# Tuning a nanobody against an ABM domain

The starting design is a nanobody that sits against the helices and neighbouring loops of an ABM domain-containing protein from leotiomyceta.

Target sequence: MEKGDGSDDGLHQVKELLQAQCEAVHGKENYALRFSLTEQIETESPEFCLFETYTSKEATDLHLAQPHFKQLMSTLQDEKLLVKAPSVWKTKSVAGFDLDRNCMPAL

Starting nanobody: QVQLVESGGGLVQAGGSLRLSCAASGINFERYNMAWYRQDPGKQRALVARINSLDDTFYDDSVKGRFTISRDNAKNTVHLQMNSLKPEDTAVYYCNARNARTYTRYWGQGTQVTVSS

Co-folded model of the target and the binder:
């Protein structure tokens, strides 16, 4: 997920809007298993990254259809809060562990 | 009840100046990001300038260096100083308020700016 317009105002507003999105997803979308907002460190031009995990591909379609998601996207566009289009990487789990430190089962 | 009331529009010759004002009521003004948008006939509103609660600003490239947005939290007003006006600046201008942490937005009724050549 991407950054603001390169100004302090844009970066601050994007952060606040993404925090509100995190709250809405947590409260309204029980099929979203992870929705974590992070901010790049050790750089002069920090970007935000969202790490999202859903129960299924169909759950991602449900997220994209949410009114609060559509409101986020229209606000970012209408207020010119993004310098560039957000980068999106669609992934599946391959290996590792999460906050509970339980390893994912072997295939 | 939230109200945003614009004033200061009108007819001006190219090269002239106008100062738009927007008076806000019914909101905790200091918690709102304020903006001016323009609307051309048959088009959607487009951002002209915005200012957050900390007075940080952003301008559309077409007005940068000519327009200045400002806010007065004590009077609950936002202003747009429009200098070096061009015929292309002709539009209806709208005041906008959005809560800093939500997607709730409020709009004024608009004020016409007409710049003659």
């Amino acid at each position: 997920m991407e950054k603001g317009d390169g100004s302090d105002d844009g970066l601050h507003q994007v952060k606040e809007l993404l925090q509100a999105q995190c709250e809405a997803v947590h409260g309204k979308e029980n099929y979203a298993l992870r929705f974590s907002l992070t901010e790049q460190i050790e750089t002069e031009s920090p970007e935000f990254c969202l790490f999202e995990t859903y129960t299924s591909k169909e759950a991602t379609d449900l997220h994209l259809a949410q009114p609060h998601f559509k409101q986020l996207m229209s606000t970012l566009q209408d207020e010119k809060l993004l310098v560039k289009a957000p980068s999106v990487w669609k992934t599946k789990s391959v290996a590792g562990f999460d906050l509970d430190r339980n390893c994912m089962p072997a295939l | 009840q939230v109200q945003l009331v614009e004033s200061g529009g009108g007819l001006v010759q190219a090269g002239g100046s106008l100062r738009l004002s927007c008076a806000a009521s019914g909101i905790n003004f200091e918690r709102y990001n304020m903006a001016w948008y323009r609307q051309d006939p048959g088009k959607q509103r487009a951002l002209v300038a915005r200012i957050n609660s900390l007075d940080d600003t952003f301008y559309d490239d077409s007005v940068k260096g000519r327009f200045t947005i400002s806010r007065d939290n004590a009077k609950n007003t936002v202003h747009l100083q429009m200098n070096s006006l061009k015929p292309e600046d002709t539009a209806v201008y709208y005041c906008n308020a959005r809560n800093a942490r939500t997607y709730t937005r409020y709009w004024g009724q608009g004020t016409q700016v007409t710049v003659s050549s």

Numbering runs sequentially along each chain, not by an antibody scheme. All structures and binding changes here are computed predictions, not observations.

The binder's CDR3 lies on the helices, with salt bridges to the target's Glu23, Asp78 and Glu79. Its CDR2 reaches the target's Asp5 and Asp9, while its framework meets Lys80. Each step makes replacements in the baseline, the best design so far.

## 1. R98F

The binder's Arg98, in CDR3, hydrogen-bonds to target Gln13, pairs with Glu79 and lies against Leu17 and Thr75. What would you expect from R98F?

Expect roughly unchanged binding, so the baseline stays. Phenylalanine loses the polar links but still covers Leu17 and Thr75, and the binder's Tyr37 now bonds to Glu79, which may compensate.

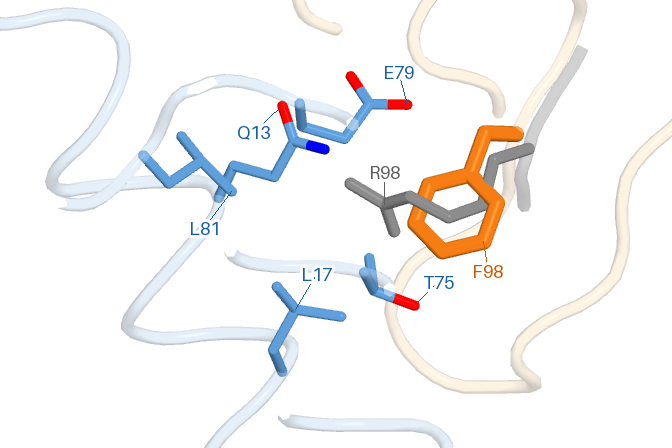
R98F near target Gln13, Leu17, Thr75 and Glu79, with the old side chain gray, the new one orange and the target blue. These views use one predicted model apiece and draw its polar contacts as dashes; only those that persist from model to model count as bonds in the text.

## 2. T57H

The binder's Thr57, in CDR2, grazes target Asp9. Is T57H likely to harm binding?

No, it is likely neutral, and the baseline stays. Histidine only brushes target Ser7 and Asp9, so this side chain probably contributes little.

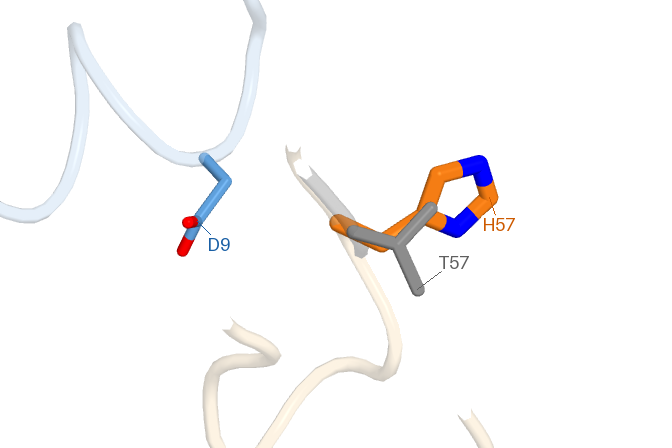
T57H beside target Asp9.

## 3. N33E and A100N

The binder's Asn33, in CDR1, hydrogen-bonds to target Gln13, and Ala100, in CDR3, skims Glu16. Would N33E with A100N improve on the baseline?

No, the prediction is a large setback, with no reliable placement on the target. Glutamate may be unwelcome near this acidic surface, but neither replacement can be blamed individually.

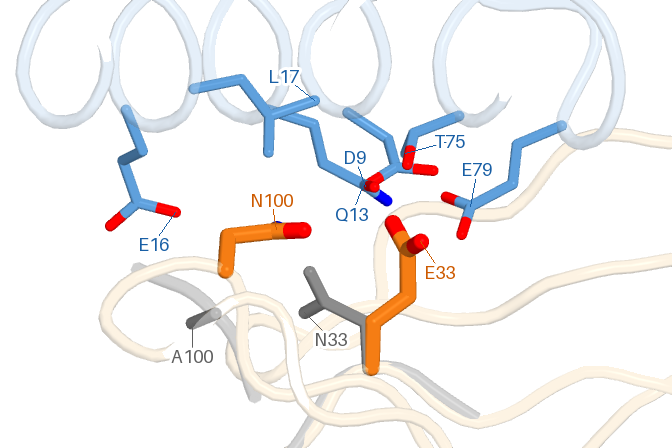
N33E and A100N, overlaid on the earlier pose, near target Gln13 and Glu16.

## 4. D56R and T102E

The binder's Asp56, in CDR2, rests against target Asp9, and Thr102, in CDR3, scarcely reaches Leu17. Is the variant with D56R and T102E a stronger binder?

Yes, it is predicted to be stronger, and both replacements enter the baseline. Both positions keep their contacts, while the binder's Arg101 adds one with target Gln19. Removing a negative charge beside Asp9 plausibly helps, though this step cannot divide the credit.

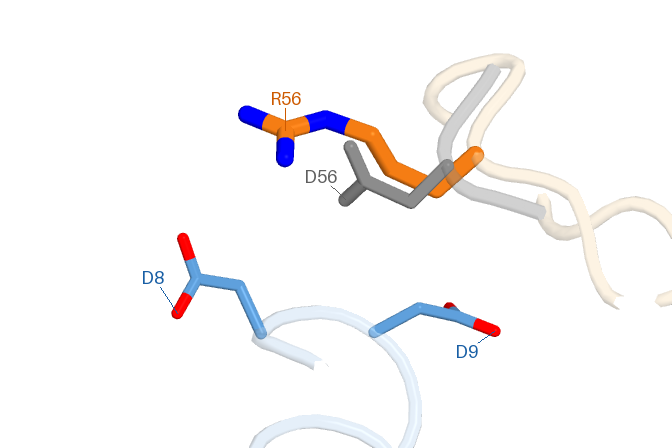
D56R beside target Asp8 and Asp9.

## 5. N52Y

The binder's Asn52, in CDR2, hydrogen-bonds to target Asp9. What would you expect from N52Y?

Expect much weaker binding, so Asn52 stays. No dependable pose emerges, perhaps because a bulky ring cannot reproduce the small amide's close hydrogen bonding.

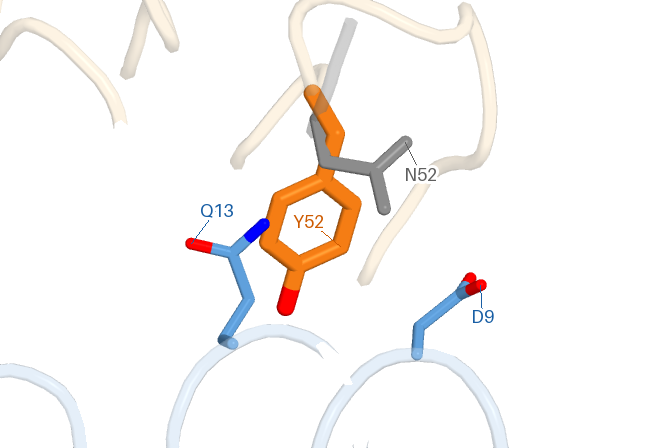
N52Y near target Asp9 and Gln13.

## 6. A100D

The binder's Ala100 lightly touches target Glu16 and Leu17. Is A100D likely to be harmful?

No, it is predicted to be highly beneficial, and it joins the baseline. Aspartate hydrogen-bonds to target His12 and rests against Glu16. CDR2 also rearranges its contacts: Arg50 trades target Asp5 and Asp9 for Asp8, and Asn52 bonds to Asp8 and Gln13. The His12 bond and this reseating may outweigh having an acid near Glu16.

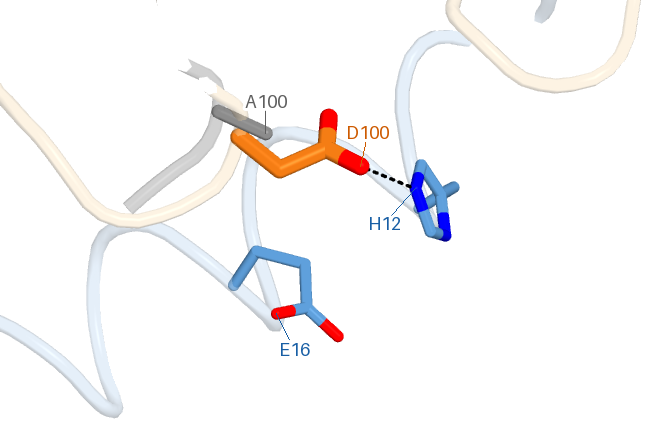
A100D with target His12 and Glu16.

## 7. N52L

The binder's Asn52 now hydrogen-bonds to target Asp8 and Gln13. Would swapping the baseline for N52L be an improvement?

No, the modelled result is far worse, and its position is uncertain. Leucine is close to asparagine in size but has no polar side-chain atoms, suggesting that the hydrogen bonds matter.

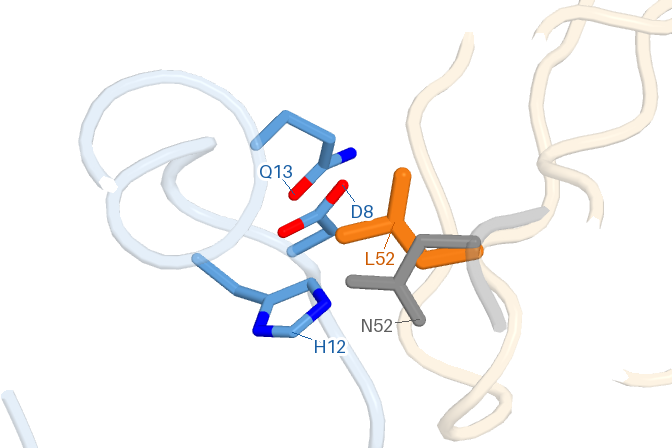
N52L, overlaid on the earlier pose, near target Asp8, His12 and Gln13.

## 8. R101N and R105Q

In the binder's CDR3, Arg101 forms salt bridges with target Glu16 and Glu23, and Arg105 with Asp78. Does R101N with R105Q give a stronger binder?

No, predicted binding is far weaker, without a convincing pose, and both arginines stay. Neutral amides cannot form salt bridges, a likely cause, although the separate costs are unknown.

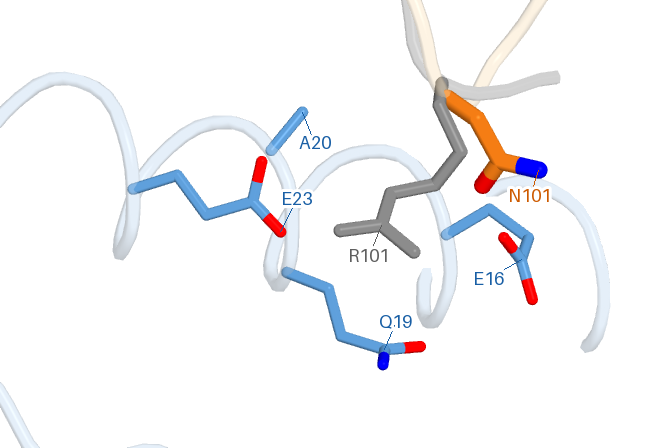
R101N, overlaid on the earlier pose, near target Glu16, Gln19 and Glu23.

## 9. R50I

The binder's Arg50, in CDR2, pairs with target Asp8 and hydrogen-bonds to the backbone of Glu79 and Lys80. What would you expect from R50I?

Expect a steep drop in binding, so it is set aside. The binder has no clear placement, probably because short, nonpolar isoleucine cannot link these two stretches of the target.

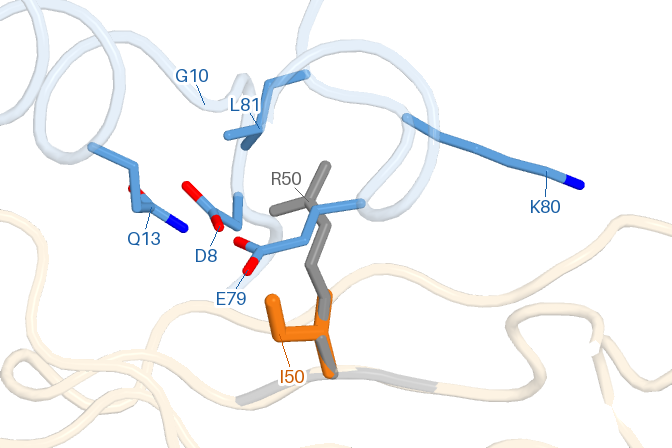
R50I, overlaid on the earlier pose, near target Asp8, Glu79 and Lys80.

## 10. N52L and F58K

In the binder's CDR2, Asn52 bonds to target Asp8 and Gln13, and Phe58 leans on Lys80. Is N52L with F58K likely to be harmful?

Yes, it is predicted to be very harmful, with no trustworthy pose, and the baseline holds. Lysine might repel Lys80, but N52L alone already has this effect, so little is learned about F58K.

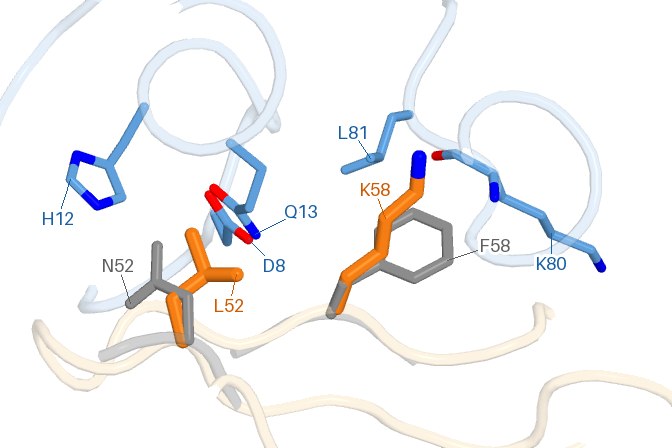
N52L and F58K, overlaid on the earlier pose, near target Asp8, Gln13 and Lys80.

## 11. R105K

The binder's Arg105 lies against target Asp78 in a salt bridge. Would R105K improve on the baseline?

No, a major setback is predicted. Lysine loses Asp78 and merely grazes target Thr75, while the binder's Ser53 and Asp100 lose their bonds to His12. Charge alone seems insufficient: arginine's longer reach and broad guanidinium group may be needed.

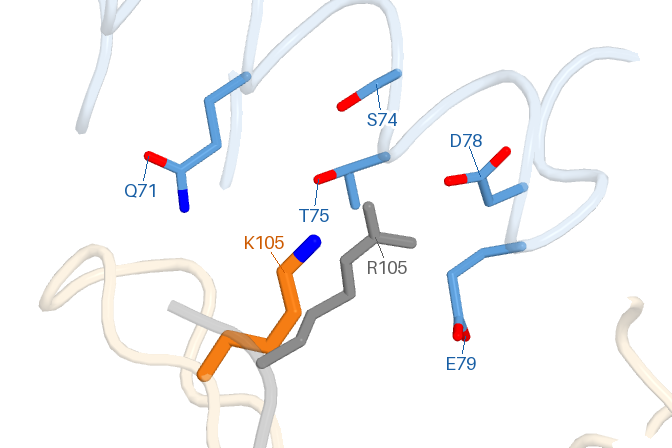
R105K near target Thr75 and Asp78.

## 12. R50L

The binder's Arg50 connects target Asp8 with the backbone of Glu79 and Lys80. Is the R50L variant a stronger binder?

No, it is computed to be much weaker and is dropped. Its pose is unresolved, and like isoleucine, leucine presumably lacks the required charge and hydrogen-bond donors.

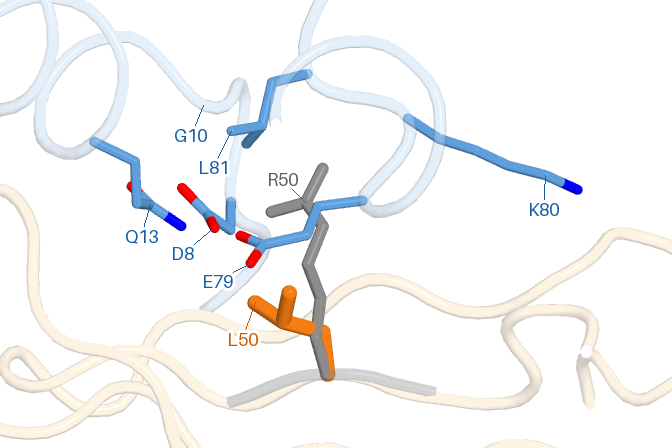
R50L, overlaid on the earlier pose, near target Asp8, Glu79 and Lys80.

## 13. D55G

The binder's Asp55, in CDR2, just brushes target Gly6. What would you expect from D55G?

Expect about the same binding, leaving the baseline as it is. Glycine makes no lasting contact, but there was apparently little to lose.

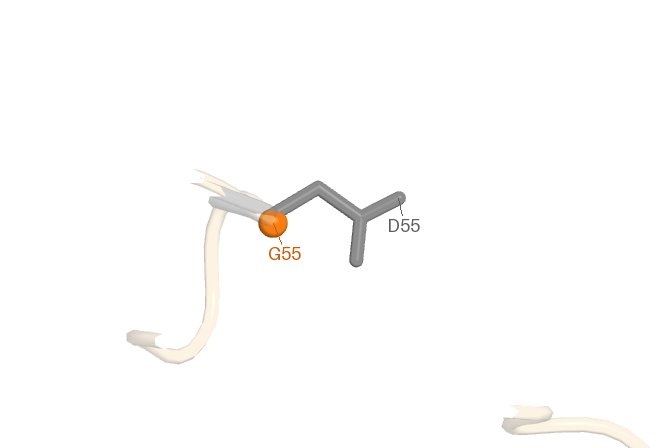
D55G, with no target residue close enough to draw.

## 14. D100Y

The binder's Asp100 hydrogen-bonds to target His12 and touches Glu16. Is D100Y likely to hurt binding?

Yes, the predicted harm is large, so aspartate stays. Tyrosine loses His12 and spreads over target Gln13, Glu16, Leu17, Thr75, Glu79 and Leu81, hydrogen-bonding to Glu16 and Glu79. Meanwhile the binder's Arg98 stops packing against Leu17, Thr75 and Glu79. The ring seems to win its contacts by displacing a neighbour.

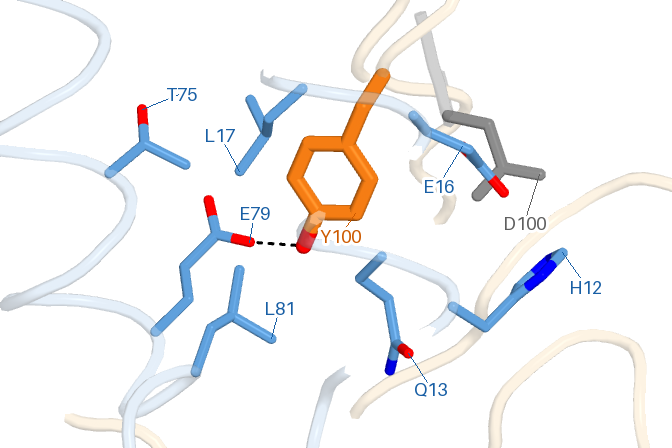
D100Y among target His12, Glu16, Leu17, Thr75 and Glu79.

## 15. R50F

The binder's Arg50 holds target Asp8 and the backbone of Glu79 and Lys80. Would swapping the baseline for R50F be an improvement?

No, predicted binding falls sharply, and no firm pose is found. A flat aromatic ring fares no better than the aliphatic side chains, again pointing to arginine's polar links.

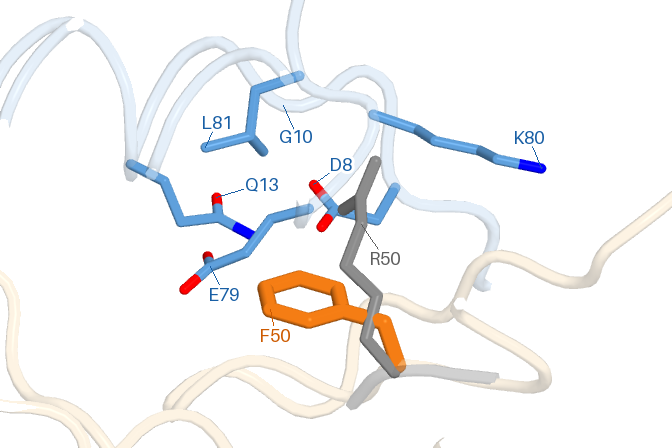
R50F, overlaid on the earlier pose, near target Asp8, Glu79 and Lys80.

## 16. R56D

The binder's Arg56 now hydrogen-bonds to the backbone of target Glu2 and lies along Lys3, Gly6, Ser7 and Asp8. Is R56D, restoring the original residue, a stronger binder?

No, it is predicted to be weaker, so arginine stays. Aspartate touches only Asp8, a like charge, and the binder's Thr57 loses its backbone bond to Gly6. This isolates a benefit of Arg56 in the current design, probably from its reach and charge along an acidic loop.

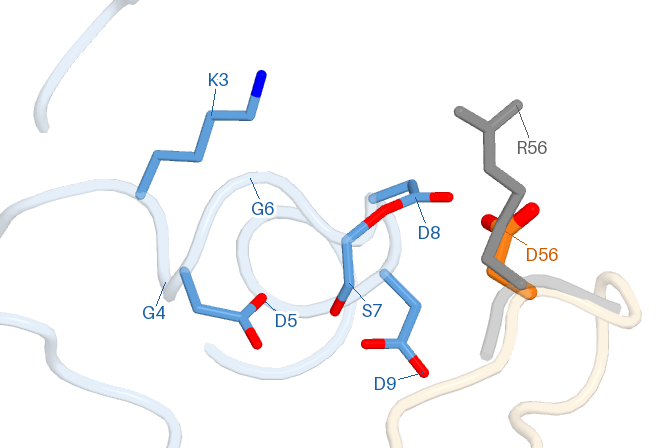
R56D beside the target loop from Lys3 to Asp9.

## 17. F58M

The binder's Phe58 rests on target Lys80. What would you expect from F58M?

Expect little change in binding, and the baseline stays. Methionine keeps the contact, suggesting that a nonpolar surface serves here without needing a ring.

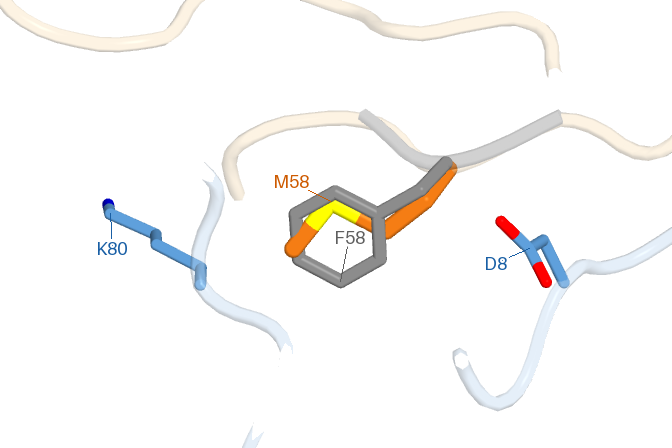
F58M near target Asp8 and Lys80.

## What this target wants

The best design carries D56R, A100D and T102E. It is predicted to bind far better than the start, with moderate confidence in its interface.

Final nanobody: QVQLVESGGGLVQAGGSLRLSCAASGINFERYNMAWYRQDPGKQRALVARINSLDRTFYDDSVKGRFTISRDNAKNTVHLQMNSLKPEDTAVYYCNARNDREYTRYWGQGTQVTVSS

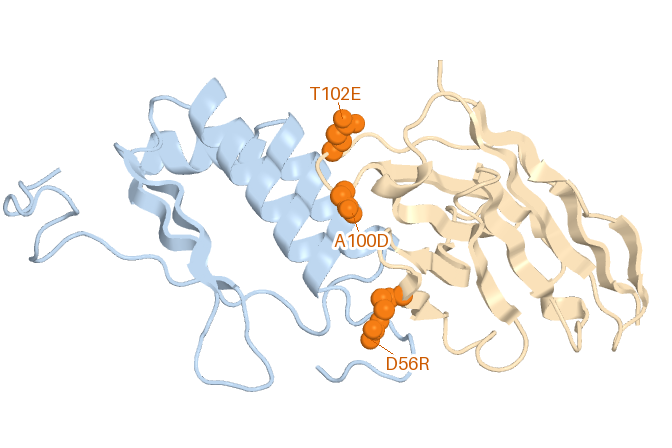
The final complex, with the target pale blue, the binder pale orange and the changed side chains as orange spheres.

The predictions favor well-placed arginines against this acidic surface. The binder's Arg50 joins target Asp8 to the backbone of Glu79 and Lys80, Arg56 follows the N-terminal loop, and Arg105 pairs with Asp78. Arg101 meets target Glu16 and Glu23, though it is never varied alone.

They also favor short polar side chains at two binder positions: Asn52 for target Asp8 and Gln13, and Asp100 for His12. The binder's Tyr103, against target Leu17 and Leu72, and Asp60, paired with Lys80, supply further contacts but are untested. Binder positions 55, 57, 58 and 98 tolerate the replacements tried, and Glu102 has no isolated benefit.

The predictions argue against hydrophobic side chains at binder positions 50 and 52, aspartate at 56, tyrosine at 100 and lysine in place of Arg105.